# Two helices against a response regulator: a design notebook

The target was a DNA-binding response regulator of the OmpR family from Micromonosporaceae, and the sequence used may be only one domain of it. Response regulators are the output partners in bacterial two-component signalling.

Target sequence: MNATANAPVVLIAEDDEDIRDLIAWKLEVAGFRTLHAGNGRTAVELAAEHQPDAAVLDITMPVMDGLEVCQNLRSERGTATIPVLMLSARVNESDIESGFGAGADDYLTKPFHPQELLRRLEGLLSASAG

The binder was a 79-residue minibinder.

Starting design: QQEEEEEEYDEEAEEFEEYLRRKAREKIRRRREEGDDEDDTEKFVARAIERIMRKFQKFGQAWMAERARKEEELRLLQQ

Structure prediction before any mutation:
């Protein structure tokens, strides 16, 4: 039985390993498969190779930040439609505007409740799967 | 309501800790295969899990405090 073989795949791009594990745990318990990136370059490479069903991108990451990752995904035909949930440590409007300007579909500030992250991600997947 | 969210968060924290312990058991097996001192590895893992769980508790407390702050601000506006 490989019921999980058809599970949605979510790319998690977060340089804080503890937060990355928290997100991965919550999504895996909910039935998702996860791909993990500790920096933006790895995130772009994994997205291109695996074409995940959605991505959770932290804005602040080494090598390539989450805004650049989102812009790169949108510029490539194979990844241009991947729903993106952006994570931000700050609630200021300039970060939110930059995220949507880079093509993000939704936004969540840290700290967050894991259930809220799950709920928002499920909403993005539902809308795109239509 | 707020008390129910705290209980729900505590239950999730317990599940997350078990997840971390599973990952740690895999790490201990790998380091043992590399010949590392088992006592040092176990102490390192125990401290790491304690640190992560303390961080996660603070993360949840900050989230709850922000919600409480917003509710108090709304209450004061009603006076």
């Amino acid at each position: 039985m490989n019921a999980t073989a058809n599970a949605p795949v979510v790319l998690i791009a977060e340089d804080d390993e503890d937060i990355r594990d928290l997100i991965a745990w919550k999504l895996e318990v909910a039935g998702f498969r996860t791909l993990h990136a500790g920096n933006g370059r790895t995130a772009v490479e994994l997205a291109a190779e695996h074409q995940p069903d959605a991505a959770v991108l932290d804005i602040t990451m080494p090598v390539m930040d989450g805004l650049e990752v989102c812009q790169n995904l949108r510029s490539e035909r194979g990844t241009a439609t991947i729903p993106v949930l952006m994570l931000s440590a700050r609630v200021n409007e300039s970060d939110i505007e930059s995220g949507f300007g880079a093509g993000a579909d939704d936004y969540l500030t840290k700290p967050f409740h894991p259930q809220e992250l799950l709920r928002r991600l499920e909403g993005l997947l539902s809308a795109s799967a239509g | 309501q707020q008390e129910e969210e705290e209980e729900e968060y505590d239950e999730e924290a317990e599940e997350f800790e078990e997840y971390l312990r599973r990952k740690a058991r895999e790490k201990i097996r790998r380091r043992r295969e590399e010949g590392d001192d088992e006592d040092d590895t176990e102490k390192f893992v125990a401290r790491a899990i304690e640190r992560i769980m303390r961080k996660f508790q603070k993360f949840g407390q900050a989230w709850m405090a922000e919600r409480a702050r917003k509710e108090e601000e709304l209450r004061l506006l009603q006076q």

Every structure and outcome here was computed, not measured. The shifts in binding reflect how a structure prediction model scored each variant's interface.

In the modelled complex, two binder helices lay on the target. Helix 1 contributed Tyr9, which touched the target's His113, and Glu12, Glu15, Phe16 and Tyr19, which all met the target's Trp25. Phe16 also reached target Asp21 and Leu22, and Tyr19 touched Asp21. Two charge pairs completed this side: binder Glu12 with target Lys26, and binder Lys23 with target Asp21.

Helix 2 brought Arg51 and Lys55 to the target's acidic Asp18, with Lys55 also pairing with Asp16. Ile52 lay against Asp18 as well. Further along, Phe56, Phe59 and Trp63 covered a greasier stretch that included target Leu22, Ile19, Pro111, Phe112 and His113. The steps below swapped binder residues one at a time, each judged against the parent sequence, meaning the best design up to that point.

## Helix 1 aromatics facing Trp25

The first step was Y19W, on helix 1. The variant scored below the parent sequence, which therefore stayed in place. Tyr19 had rested on the target's Asp21 and Trp25. With tryptophan there, the model no longer placed the complex with confidence, so no new contacts could be read. Tryptophan is still aromatic, but it is bulkier and lacks tyrosine's hydroxyl, and the site may not have tolerated that change.

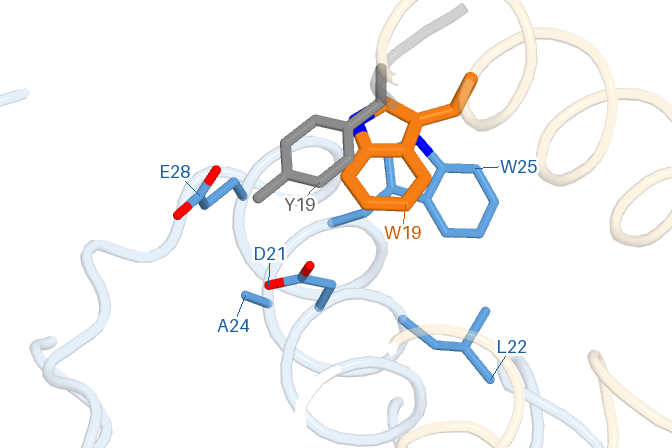
Close-up of Y19W laid onto the earlier design's pose, with the old side chain in gray, the new one in orange and target residues including Asp21, Trp25 and Glu28 in blue. These views use one predicted model apiece and draw its polar contacts as dashes; a bond that most other predictions lack is treated as absent in the text.

Next came F16I, one turn of helix before Tyr19. Predicted affinity decreased sharply, and the swap was dropped. Phe16 had touched three target residues: Asp21, Leu22 and Trp25. The isoleucine version had no reliable placement. Isoleucine is greasy but has no ring, so the likely loss was an aromatic partner for Trp25 and its neighbours.

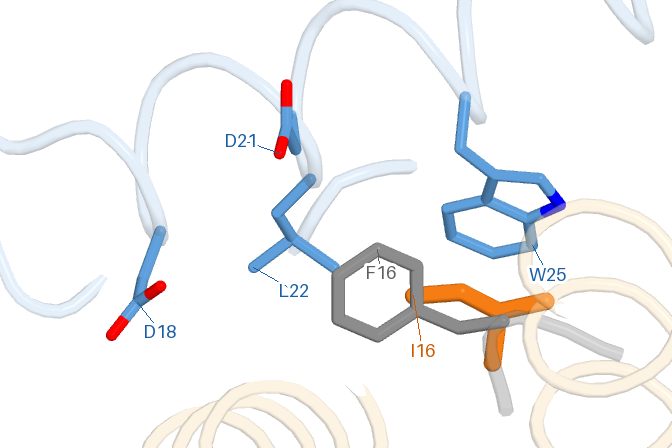
Close-up of F16I, with target residues Asp18, Asp21, Leu22 and Trp25 drawn.

The following step returned to position 19 with Y19F, which removes only the hydroxyl. It was predicted to diminish binding, and the parent sequence was kept. The old contacts were again those to target Asp21 and Trp25, and again the variant gave no trustworthy pose. The ring was preserved, so the polar hydroxyl probably mattered, although the parent showed no hydrogen bond there to explain how.

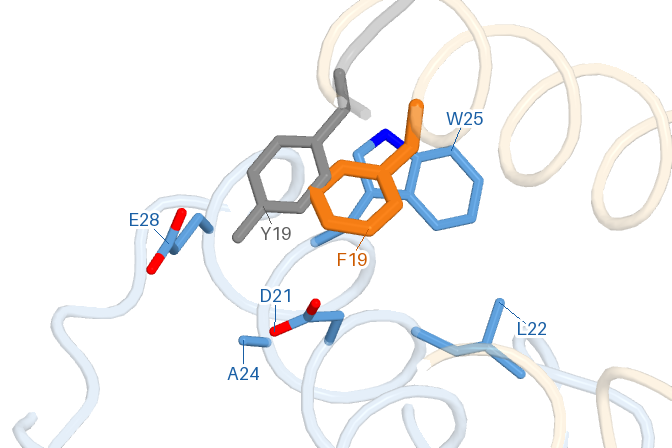
Close-up of Y19F laid onto the earlier design's pose, with target residues including Asp21, Trp25 and Glu28 drawn.

## Charged positions near Asp18 and Asp21

R51Y moved the work to helix 2. The variant scored below the parent sequence and was not carried forward. Arg51 had formed a salt bridge with the target's Asp18. Tyrosine is neutral and cannot replace that pairing, which is a plausible reason for the drop. The prediction for the tyrosine version was too uncertain to show what, if anything, took its place.

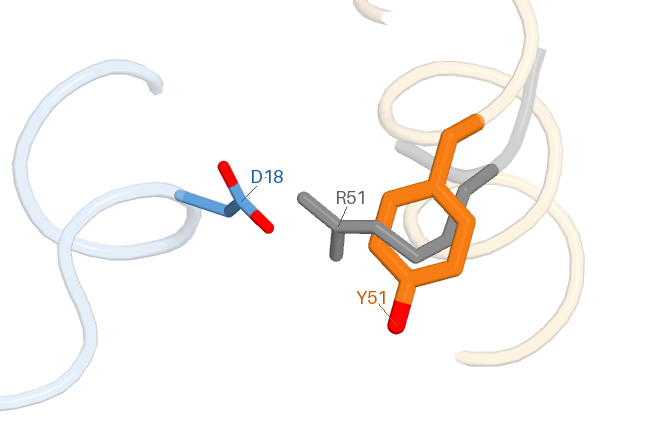
Close-up of R51Y, with target residue Asp18 drawn.

F16G then stripped the side chain from position 16. Predicted affinity fell by a large margin, and phenylalanine remained. Everything Phe16 had offered to target Asp21, Leu22 and Trp25 came from its ring, and glycine has nothing to put in its place. Glycine also loosens helices, which may have added to the damage. The model did not settle on a pose.

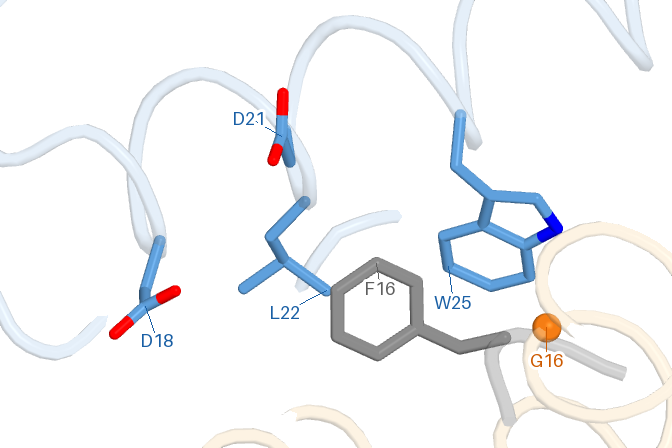
Close-up of F16G, with target residues Asp18, Asp21, Leu22 and Trp25 drawn.

K23Y, near the end of the helix 1 contact surface, was tried next. It scored far below the parent sequence, so Lys23 stayed. The lysine had been paired with the target's Asp21, opposite charge to opposite charge. Tyrosine carries no positive charge, and losing that match beside an acidic residue probably hurt. No dependable arrangement was predicted for the variant.

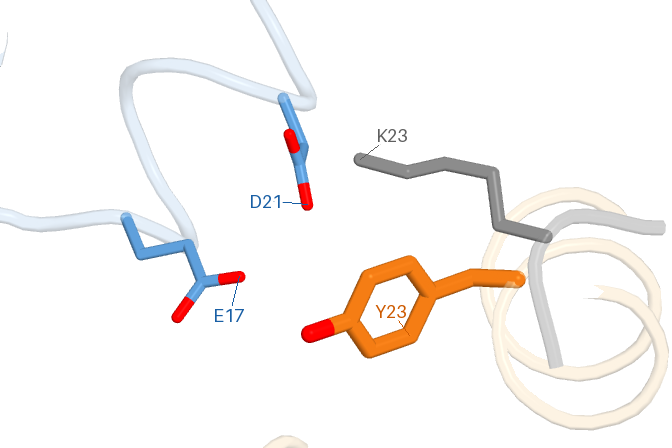
Close-up of K23Y laid onto the earlier design's pose, with target residues Glu17 and Asp21 drawn.

L20K placed a positive charge between Tyr19 and Lys23's stretch of helix 1. Binding was predicted to diminish strongly, and the swap was set aside. Leu20 had made no steady contact with the target, so the interface contacts do not explain the result. One possibility is that this greasy residue supported the binder's own fold, where a charged lysine would fit poorly. The variant's pose was too uncertain to test that idea.

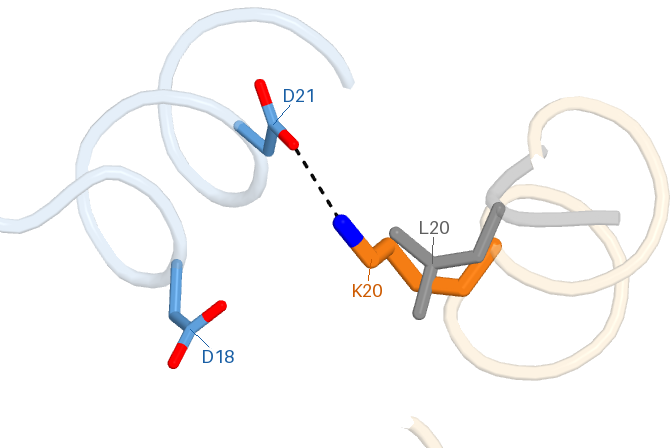
Close-up of L20K, with target residues Asp18 and Asp21 drawn.

## Phe16 and the helix 1 residues around it

F16Q put a polar, uncharged side chain at position 16. It scored far below the parent sequence, which was left as it was. Glutamine has reasonable length, but it is neither greasy nor aromatic, so it was likely a poor substitute for a ring that had touched target Asp21, Leu22 and Trp25. Once more, the complex could not be placed with confidence.

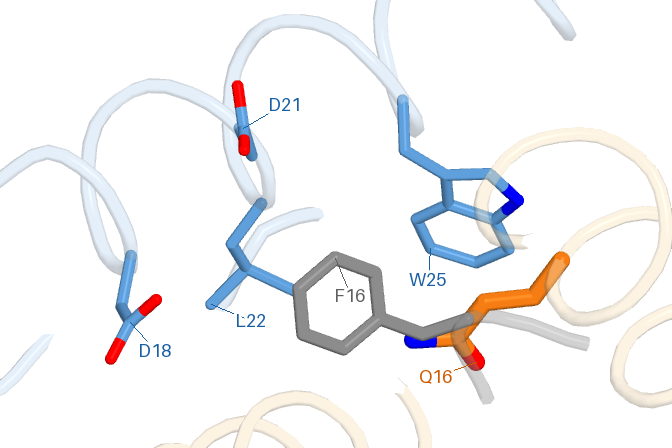
Close-up of F16Q, with target residues Asp18, Asp21, Leu22 and Trp25 drawn.

F16V tested a small, branched, greasy residue at the same place. Predicted affinity decreased by a wide margin, and the phenylalanine was retained. Valine keeps the hydrophobic character but loses both the ring and much of the bulk. That probably left too little to cover the same three target residues, though the variant had no reliable pose in which to check.

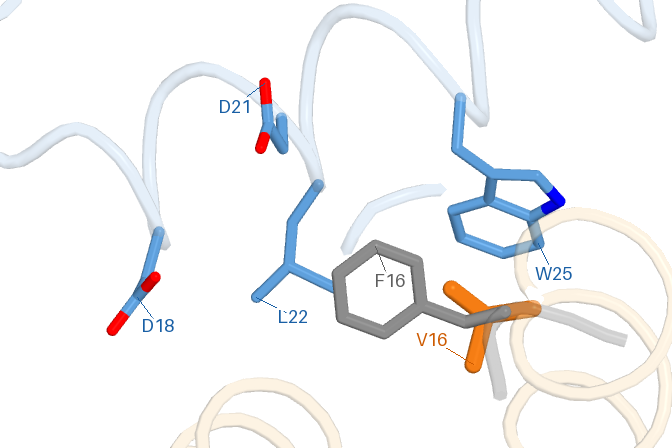
Close-up of F16V, with target residues Asp18, Asp21, Leu22 and Trp25 drawn.

F16M offered a longer, flexible greasy chain. This too was predicted to diminish binding greatly, and nothing changed in the parent sequence. Methionine comes closer to phenylalanine in size than valine does, so bulk alone seems not to be enough. The missing aromatic ring is the simpler inference. As before, the new contacts could not be read.

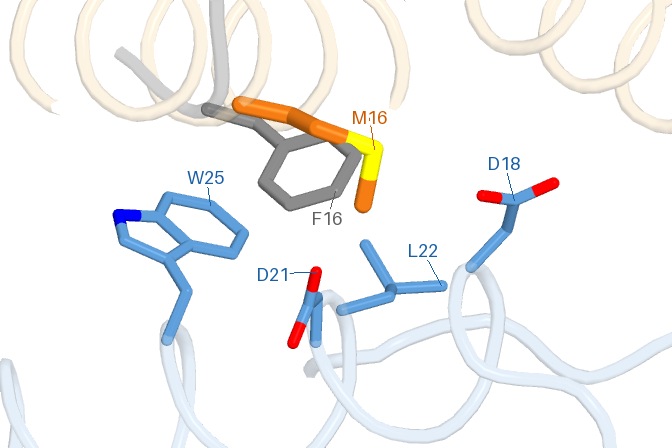
Close-up of F16M laid onto the earlier design's pose, with target residues Asp18, Asp21, Leu22 and Trp25 drawn.

E12D shortened an acidic side chain one turn before Phe16. The variant scored far above the parent sequence and became the new parent. Glu12 had touched the target's Trp25 and paired with its Lys26, and Asp12 kept both contacts, as its unchanged negative charge would allow. Elsewhere, the backbone of the binder's Glu5 gained a hydrogen bond to target His113. That added contact may have helped, but it hardly accounts for so large a gain by itself.

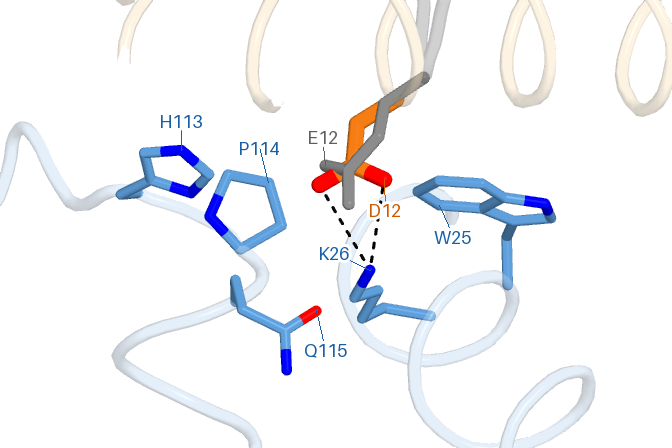
Close-up of E12D, with target residues including Trp25, Lys26 and His113 drawn.

With E12D carried forward, Y19W was tried again in the new background. It scored far below the parent sequence and was not kept. In this parent, Tyr19 touched target Trp25 but no longer Asp21. The tryptophan version again lacked a confident placement. The larger ring without a hydroxyl therefore did poorly in both backgrounds, which suggests that the difficulty belongs to the position and not to one particular starting pose.

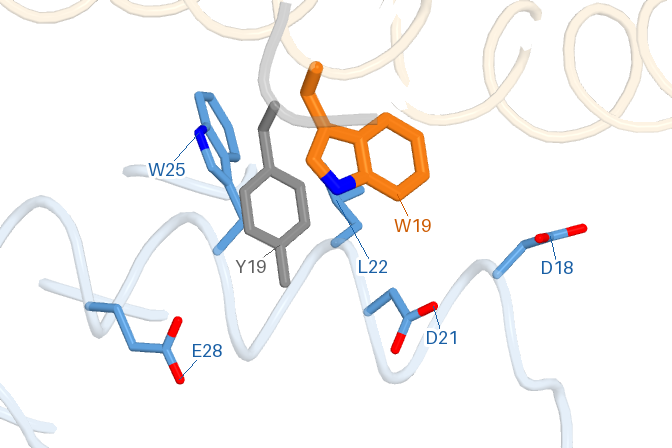
Close-up of Y19W in the E12D background, with target residues including Asp21, Trp25 and Glu28 drawn.

## Helix 2 against Pro111, Phe112 and His113

F59V trimmed an aromatic residue on helix 2. Predicted affinity dropped steeply, and Phe59 stayed. The phenylalanine had covered the target's Pro111 and Phe112, whereas valine kept only a marginal touch on Pro111. The backbone of the binder's Tyr9 picked up a hydrogen bond to target His113, but this did not make up the difference. The smaller side chain probably left too much of the greasy loop uncovered.

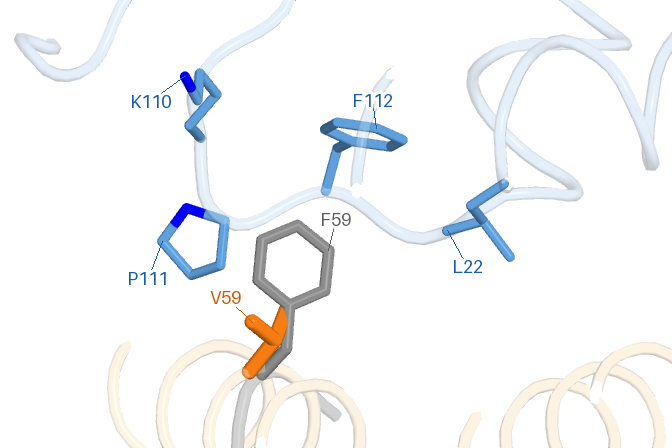
Close-up of F59V, with target residues including Leu22, Pro111 and Phe112 drawn.

W63G removed the large ring system one turn further along the helix. The result was far below the parent sequence, and tryptophan was retained. Trp63 had met target Pro111, Phe112 and His113 together. Glycine has no side chain with which to do so, and that loss of greasy surface is the likeliest cause. The model found no convincing pose for the variant.

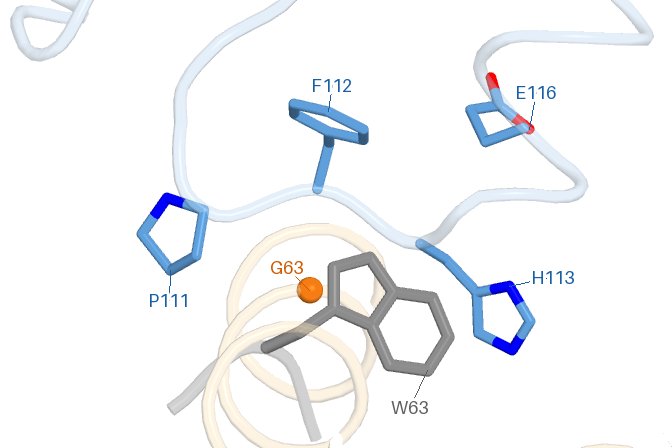
Close-up of W63G, with target residues Pro111, Phe112, His113 and Glu116 drawn.

## Further positions along helix 1

E17R reversed a charge on helix 1, next to Phe16. It was predicted to diminish binding, so Glu17 was kept. Neither the glutamate nor the arginine held a steady contact with the target. The variant even gained two contacts elsewhere: a hydrogen bond from binder Tyr19 to target Glu28, and Phe59 resting on target Leu22. The listed contacts therefore do not explain the lower score.

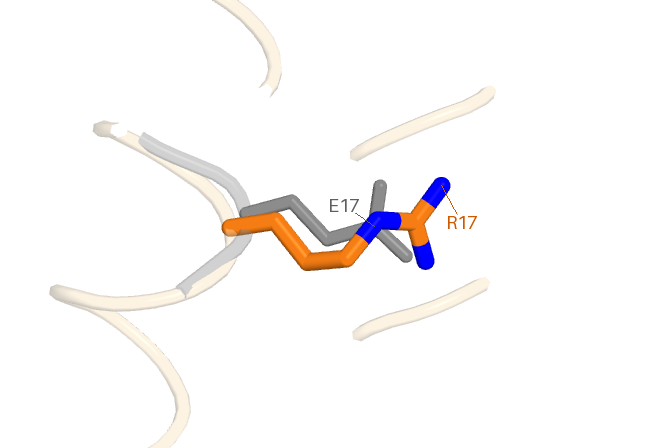
Close-up of E17R, where no target residue lies close enough to be drawn.

Y19V took away the ring at position 19. The variant scored below the parent sequence and was passed over. Valine still touched the target's Trp25, just as Tyr19 had, so the contact survived in name. Valine is smaller, not aromatic and has no hydroxyl, and it probably offered Trp25 a weaker partner.

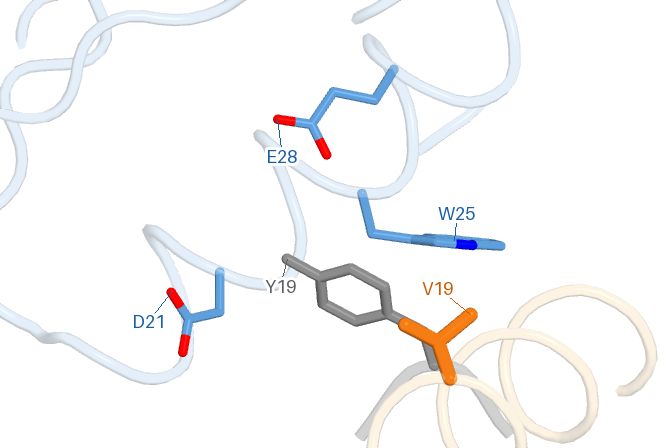
Close-up of Y19V, with target residues Asp21, Trp25 and Glu28 drawn.

E8D made the same glutamate-to-aspartate change as E12D, but one turn earlier. Here predicted affinity decreased, and Glu8 remained. In the parent, Glu8 had lain against the target's His113 and Gln115. Asp8 kept only a slight touch on His113 and lost Gln115, consistent with a side chain that was now too short. Binder Tyr19 gained a hydrogen bond to target Glu28, without rescuing the score.

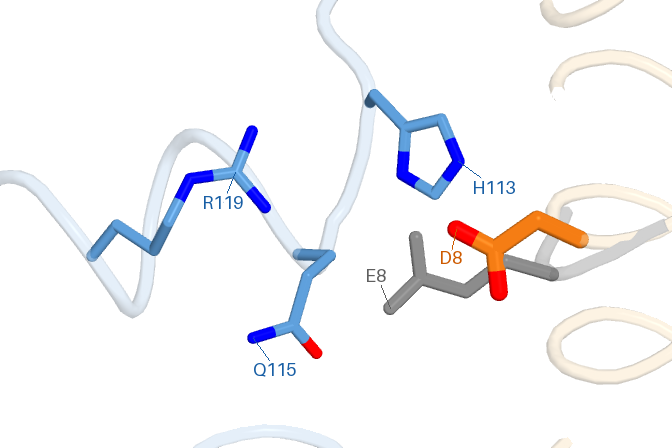
Close-up of E8D, with target residues His113, Gln115 and Arg119 drawn.

F16L brought another greasy, ringless residue to position 16. It scored far below the parent sequence and was not adopted. This time the contacts could be read: leucine held target Leu22 and Trp25 but lost Asp21. Tyr19 and Glu15 gained contacts with target Glu28 and Val29, while Glu5's backbone hydrogen bond to His113 and Tyr9's contact with Pro114 disappeared. Leucine's lack of a ring is again a likely factor, alongside those losses.

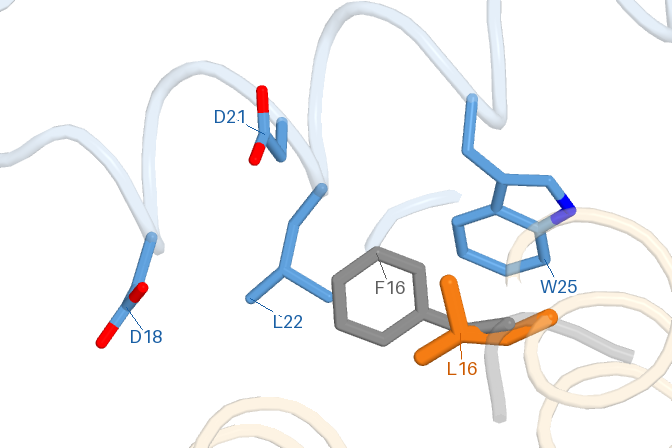
Close-up of F16L, with target residues Asp18, Asp21, Leu22 and Trp25 drawn.

## Helix 2 beyond Trp63

E66I replaced a charged residue with a greasy one, just past Trp63. The variant was predicted to boost binding and became the parent sequence. Glu66 had made no steady contact with the target, while Ile66 rested on the target's Pro111. The binder's Ala62 gave up its own contact with that proline. A larger greasy side chain meeting Pro111 is a reasonable explanation for the gain.

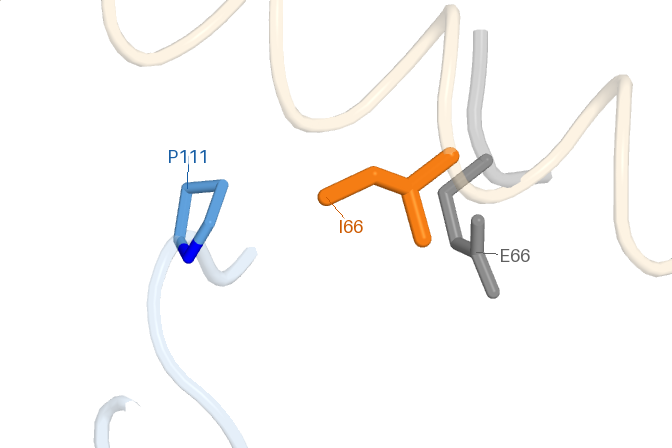
Close-up of E66I, with target residue Pro111 drawn.

## The complete interface

The best design overall carried two swaps, E12D and E66I, and its predicted interface scored far above that of the starting design.

Best design: QQEEEEEEYDEDAEEFEEYLRRKAREKIRRRREEGDDEDDTEKFVARAIERIMRKFQKFGQAWMAIRARKEEELRLLQQ

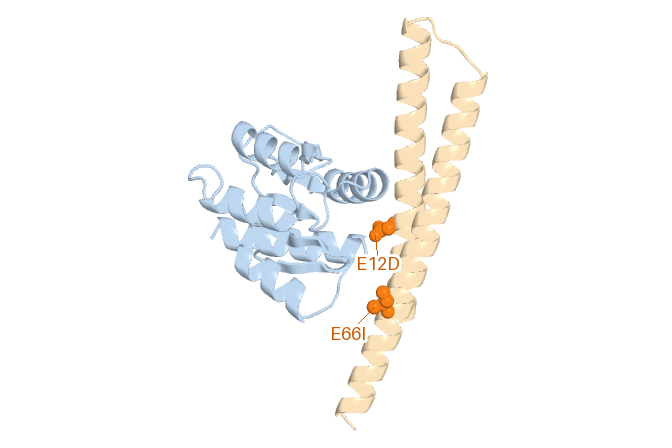
The whole final complex, with the target in pale blue, the binder in pale orange and the side chains that differ from the start shown as orange spheres.

## What this target wants from a binder

The predictions favor a binder that matches two kinds of surface: a greasy, aromatic one around target Trp25, Leu22 and the Pro111 to His113 loop, and an acidic one around Asp16, Asp18 and Asp21.

Position 16 of the binder gave the most consistent lesson. Isoleucine, glycine, glutamine, valine, methionine and leucine all scored far below phenylalanine, so the predictions favor an aromatic ring there. No other aromatic residue was tried, so phenylalanine itself may not be essential. At position 19, tyrosine outscored tryptophan, phenylalanine and valine. Both its size and its hydroxyl seem to matter, although the contacts do not show why.

On helix 2, the predictions favor large aromatics at positions 59 and 63 to cover the target's Pro111 and Phe112, with Trp63 also reaching His113. Cutting either one back cost a great deal. A greasy residue at position 66 added to this patch, where the original glutamate had contributed no contact.

Among the charges, Lys23 facing target Asp21 looks worth keeping, since its neutral replacement scored far lower. Arg51 also outscored tyrosine in the starting background, but its pairing with Asp18 was absent from the final predicted interface, so its role is less certain. Lys55 paired with Asp16 and Asp18 throughout that interface but was never swapped, so its importance is untested.

Small changes in length depended on place. Aspartate was favored over glutamate at position 12, beside target Trp25 and Lys26, but glutamate was favored at position 8, near His113 and Gln115. Acid shortening is therefore not a general rule.

What the predictions advise against is losing the ring at position 16, shrinking the aromatics of helix 2, and giving up the positive charge at position 23. They also advise caution at positions with no target contact: L20K and E17R both lowered the score, and the interface alone did not reveal why.